The target is a bacterial antibiotic biosynthesis monooxygenase: MVFVIIRMKAIPGKRKELLQTFSSLIGSIRTDKGCNRCDVCQSTEDENKILLLEEWDSQENLNLHLKSGRFRVIRGATNLLQEPFKMMFLKAFHPAGLEEN

The starting nanobody, numbered sequentially along its chain: EVQLVESGGGLVQPGGSLRLSCAASGFTFSNYAIAWFRQAPGKEREGVSGIIPILDTTYYADSVKGRFTISSDNAKNTVYLQMNSLRPEDTAVYYCARALEIPWGSLRPEYYDYWGKGTLVTVSS

Computed backbone of the complex, before any changes:
Amino acid sequence: MVFVIIRMKAIPGKRKELLQTFSSLIGSIRTDKGCNRCDVCQSTEDENKILLLEEWDSQENLNLHLKSGRFRVIRGATNLLQEPFKMMFLKAFHPAGLEEN
Amino acid sequence: EVQLVESGGGLVQPGGSLRLSCAASGFTFSNYAIAWFRQAPGKEREGVSGIIPILDTTYYADSVKGRFTISSDNAKNTVYLQMNSLRPEDTAVYYCARALEIPWGSLRPEYYDYWGKGTLVTVSS
């Protein structure tokens, strides 16, 4: 199980456009094979801080999503941001904590 | 333990070629942005090239476009930098670096959170 976290800082005049873009996409992303979760969140302390949270059942299904046209639209939303996306991948581990850096 | 180990540096004549390797261990490198930086004596560290293996996306500093090629071998957890048409101004210690949060083509050092020890490349007659 892999989580994807995308942190964004919207240009203030572009915040509504950014949110509308994700509102139009998240429903279709949720229907993709292996998508367990796709949520758009806004910080209560800074309305321009937007987070996209995705949960995928496998790396393979995530890879298909990352190559998709819908993900290409997400990448294109960079034009609405003050700085590039901050994106990271998190894997679920056993409760016993098998892998440490 | 997270490790990035650079290799392949050495002395080469102008116009020559070298291939650098960055072997990663202790993490699944395909989910990270991996980049090469370099630092010449008395100068600031500068970005050279980066790759986001899961997205098959590469990017280059203008000074190396057309001469350097970054690639990855996900099965070996290794990133390569093929350096062709080398010039004396390419002389530097080359560092491999990882970004936990993918910087989407940025080669700014502050986006990279783990660094190798470097490998020296000398381009000289």

All structures and binding outcomes here are computed predictions rather than laboratory measurements.

Consider L100F, in the binder's CDR3. Does it raise, lower or preserve binding? It is predicted to preserve it. Leucine rests against target M88, and the larger phenylalanine also reaches L90. But the pose shifts: binder N31 trades target F89 for L90 and K91, and binder I102 loses side-chain contact with M87 and F89. Gains and losses may cancel, and the parent sequence stays.

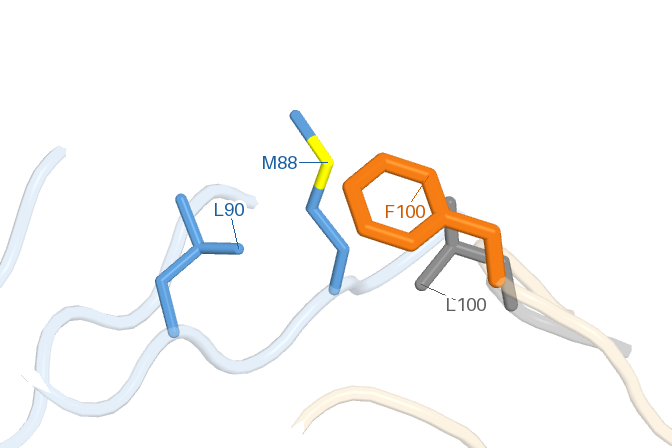
L100F beside target M88 and L90, with the old side chain gray, the new one orange and target residues blue. Throughout, dashed lines are the polar contacts of just the one model drawn; the discussion ignores those that don't recur across predictions.

How does N31K, in CDR1, affect the favourability of binding? In the prediction, it goes down. The asparagine lies against target F89, whereas the lysine variant cannot be placed reliably. A long, charged side chain may suit that aromatic surface poorly.

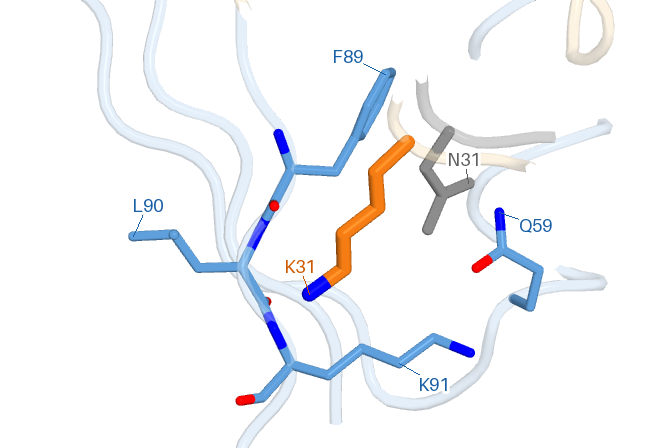
N31K laid onto the earlier design's pose, near target Q59, F89, L90 and K91.

Could L100I weaken the interaction? Unlikely; predicted binding stays similar. Isoleucine meets target M88 just as leucine does, so the branching seems to matter little. The parent keeps leucine.

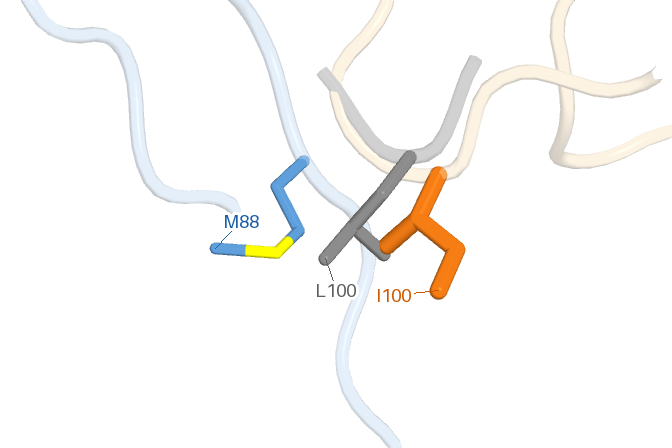
L100I beside target M88.

Does E101L, in CDR3, improve binding over the parent sequence? No, predicted binding declines. The glutamate forms a salt bridge with target R7 and lies against K86 and M88. Leucine cannot pair with arginine, which probably explains why no dependable complex emerges.

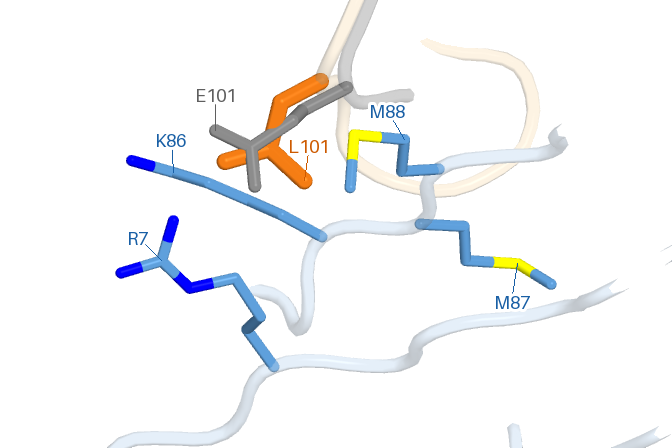
E101L with target R7, K86, M87 and M88.

Does L55M, in CDR2, outperform the parent? Yes, it is predicted to bind better. Leucine touches target L66, while the longer, more flexible methionine reaches F71, M87 and F89, a hydrophobic patch between helix and strand. Binder W104 gives up F71 but pairs its backbone with target F85, and binder Y111 picks up P84 and K86. The benefit may lie in this wider resettling, and L55M is carried forward.

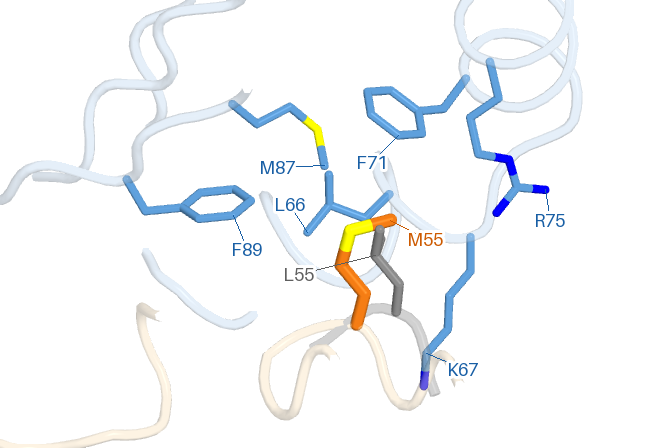
L55M among target L66, K67, F71, R75, M87 and F89.

Consider D56F in CDR2 with W104F and Y111K in CDR3. Do they raise, lower or preserve binding? They lower predicted binding sharply, leaving no reliable pose. In the parent, D56 forms a salt bridge with target K67, W104 lies against R75, F85 and M87, and Y111 covers P84 and K86. The variant removes an acid, shrinks a ring and puts a positive charge where it could face K86. Any of these could be responsible.

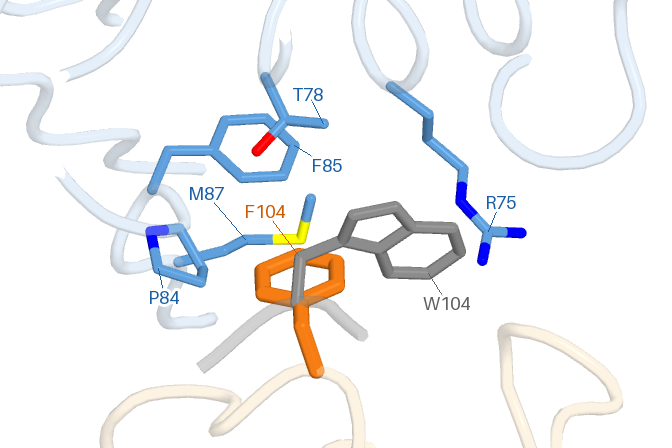
W104F with target R75, T78, P84, F85 and M87.

How does L100F affect binding now that the parent carries M55? Predicted binding goes down. Leucine still touches target M88, but this time phenylalanine yields no trustworthy arrangement. The ring came with a shifted pose before, and perhaps this parent accommodates that less easily.

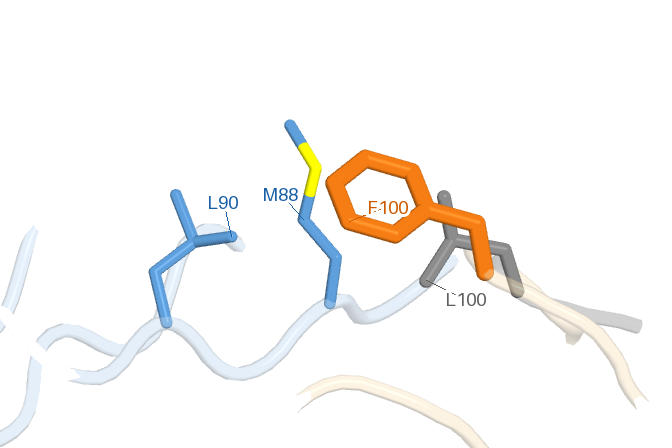
L100F near target M88 and L90.

Could F29L in CDR1, together with W104Y and G105K in CDR3, weaken the interaction? Unlikely; the variant is predicted to bind far better. Positions 29 and 105 make no lasting target contact before or after. Y104 keeps tryptophan's contacts with target R75 and F85, including the backbone hydrogen bond to F85, but lets go of M87. In CDR2, I54 gains target L66, while M55 gains contact and a backbone hydrogen bond with R75. Binder Y111 loses P84.

The smaller ring may let the loops settle differently, or the other substitutions may influence loop shape. None can be credited alone, and all three enter the parent sequence.

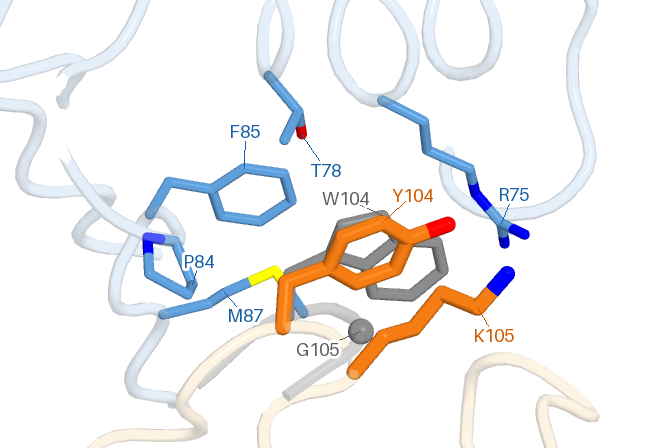
W104Y and G105K with target R75, T78, P84, F85 and M87.

Does L100A improve on this parent? No, predicted binding is on a par. Alanine only grazes target M87 and M88, so leucine's fuller contact with M88 appears to contribute little. The substitution is not kept.

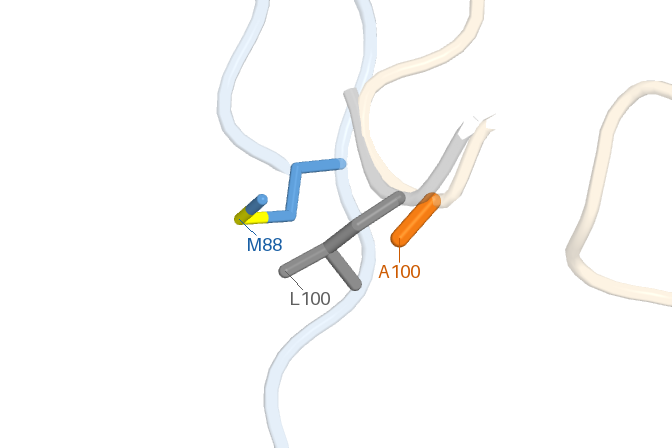
L100A beside target M88.

Does M55L, which restores the original residue, outperform the parent? Yes, predicted binding improves. Leucine retains methionine's contacts with target F71, R75 and M87, keeps the backbone hydrogen bond to R75, and adds L66. Binder Y111 also regains P84. Leucine reached only L66 in the starting design, so the preferred side chain here seems to depend on the surrounding loops. L55 is carried forward.

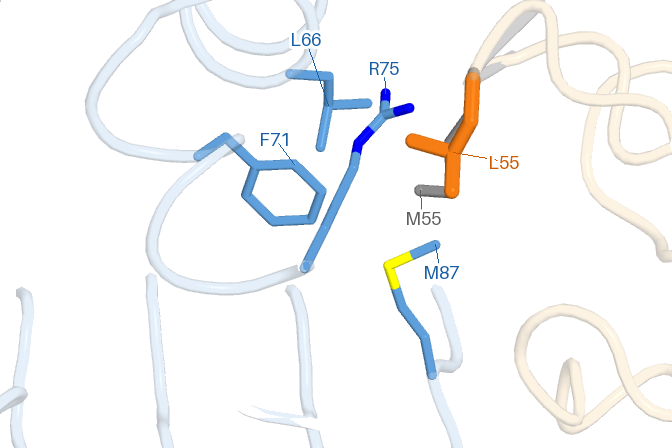
M55L among target L66, F71, R75 and M87.

Consider E101L in this newer parent. Does it raise, lower or preserve binding? It lowers predicted binding greatly. Glutamate again pairs with target R7 and lies along K86, and again the leucine variant cannot be positioned with confidence. The same result in two backgrounds suggests that this basic spot needs an acidic partner.

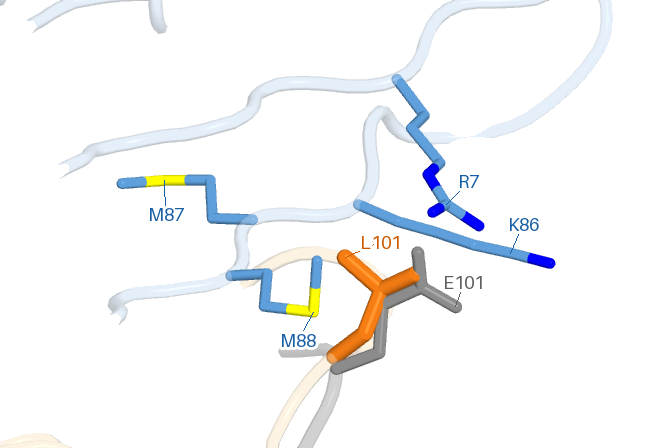
E101L near target R7, K86, M87 and M88.

How is the favourability of binding affected by N31F? In the prediction, it is essentially unaffected. Asparagine only brushes target F89 in this parent, whereas phenylalanine lies against Q59, F89 and K91. Binder Y104 gains M87, but L55 loses its hydrogen bond to R75. More contact brings no evident net benefit, and N31 stays.

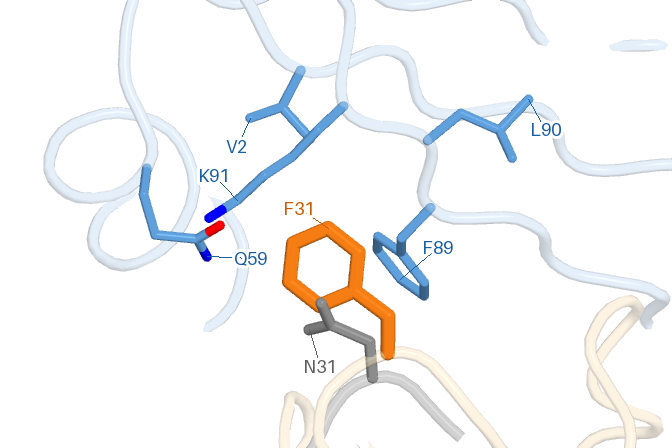
N31F with target Q59, F89, L90 and K91.

Could N31V, D56W and P103E, one in each CDR, weaken the interaction? Yes, they are predicted to weaken it severely. V31 merely skims target Q59 and F89. W56 leans on L66 and K67, where aspartate scarcely reached K67. In CDR3, proline's contact with K86 gives way to a glutamate contact with P84, while Y104 loses target R75, and S106 and Y111 both lose P84. Removing a rigid proline may unsettle that loop, though the substitutions cannot be separated.

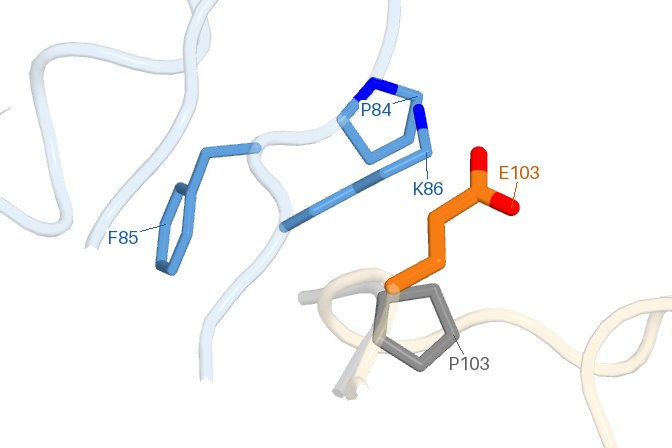
P103E beside target P84, F85 and K86.

Does Y32K, in CDR1, bind better than the parent? Yes, predicted binding improves. Neither tyrosine nor lysine holds a steady contact with the target. Binder N31 settles against F89 and L100 leaves M88, but these small changes do not clearly explain the gain. Y32K joins the parent sequence.

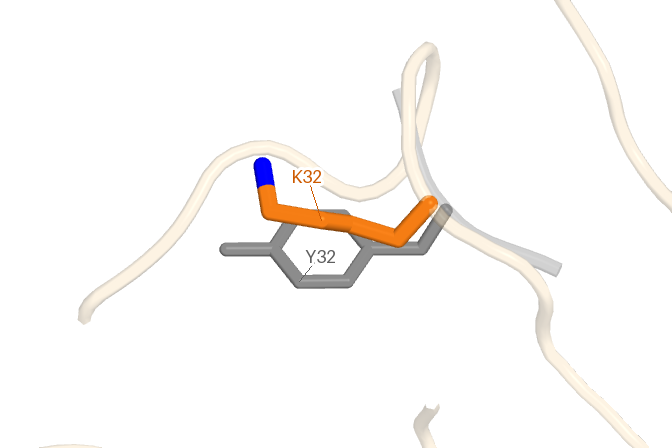
Y32K, with no target residue close enough to be drawn.

Does the variant with L55G, T57V and Y111F outperform the parent? No, its predicted binding is far worse. Leucine sits among target L66, F71, R75 and M87, whereas glycine only skirts N63, L66 and K67. In the same loop, valine lacks the hydroxyl with which T57 hydrogen-bonds to R75. F111 keeps tyrosine's contacts with P84 and K86, and binder D56 gains a salt bridge with K67. The lost CDR2 contacts are the likeliest cause, although no substitution is isolated.

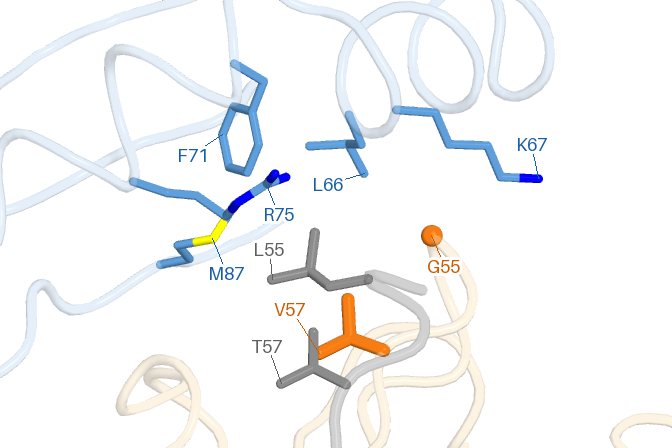
L55G and T57V with target L66, K67, F71, R75 and M87.

Consider I102K, in CDR3. Does it raise, lower or preserve binding? It lowers predicted binding steeply, and no convincing complex forms. Isoleucine pairs its backbone with target M87 and nestles its side chain against M87 and F89. Lysine would bring a charge to that hydrophobic surface, probably disturbing the backbone pairing too.

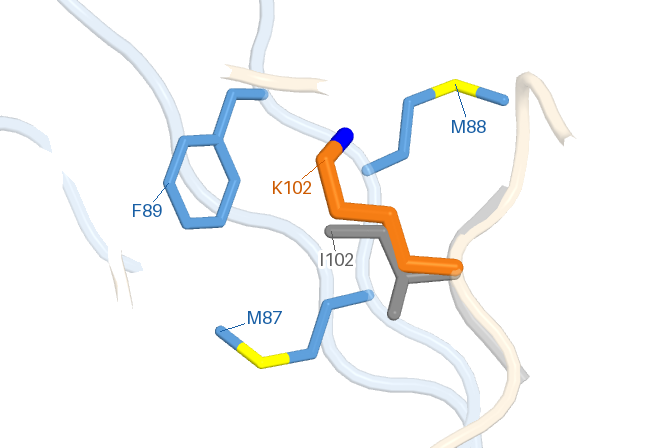
I102K with target M87, M88 and F89.

How do D56Y, T57D and Y104M together affect binding? Predicted binding goes down a long way. Y56 loses even aspartate's faint contact with target K67, while D57 turns threonine's hydrogen bond with R75 into a salt bridge. M104 still touches R75 and F85 but lacks the backbone bond to F85. Binder L55 loses R75, P103 loses K86, and binder K105 comes close to the like-charged R75. The new salt bridge apparently cannot offset the combined disruption, so the parent stands.

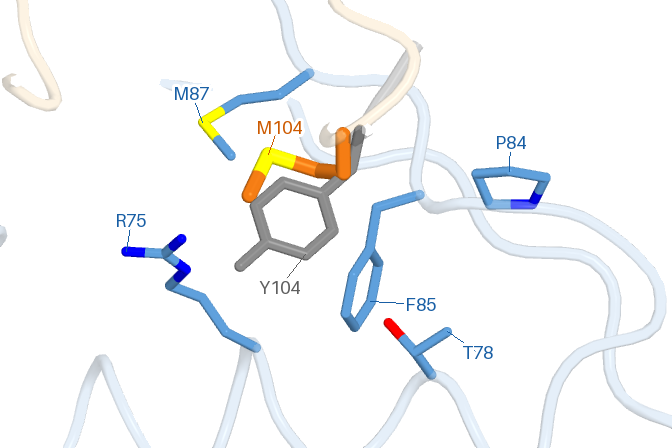
Y104M with target R75, T78, P84, F85 and M87.

The best design carries F29L, Y32K, W104Y and G105K, with leucine back at position 55. It has a confidently modelled interface and is predicted to bind far better than the starting nanobody: EVQLVESGGGLVQPGGSLRLSCAASGFTLSNKAIAWFRQAPGKEREGVSGIIPILDTTYYADSVKGRFTISSDNAKNTVYLQMNSLRPEDTAVYYCARALEIPYKSLRPEYYDYWGKGTLVTVSS

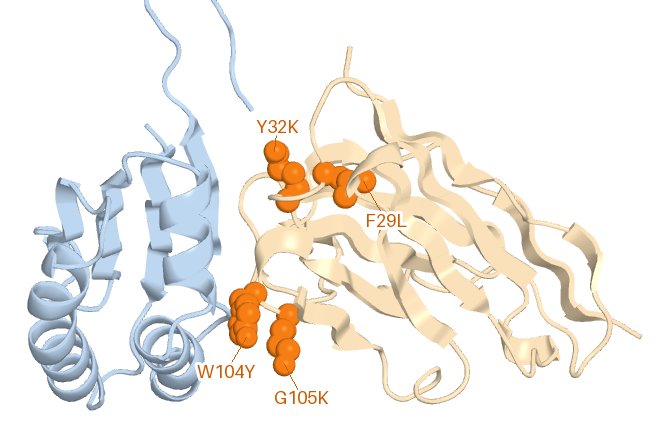
The whole final complex, with the target pale blue, the binder pale orange and side chains that differ from the start as orange spheres.

The predictions favor a binder whose CDR3 runs along target residues P84 to F89, with backbone hydrogen bonds from I102 to M87 and from Y104 to F85. The clearest needs are an acid at binder position 101, facing target R7, and a hydrophobic side chain at 102, against M87 and F89. Tyrosine at 104, proline at 103 and an aromatic ring at 111 accompany the best results, though their support comes from combined substitutions.

In CDR2, the predictions favor hydrophobic residues at 54 and 55 to cover target L66, F71, M87 and F89, with leucine preferred at 55 in the improved background. The backbone of L55 and the hydroxyl of T57 both engage target R75.

Binder position 100 tolerates isoleucine or alanine, but phenylalanine is unreliable there, and extra bulk at 31 brings no clear gain. The substitutions to avoid are leucine at 101 and lysine at 31 or 102. Combinations that empty position 55 or put an aromatic residue at 56 also fare poorly. Loop positions with no steady target contact still deserve attention, since Y32K alone improves predicted binding.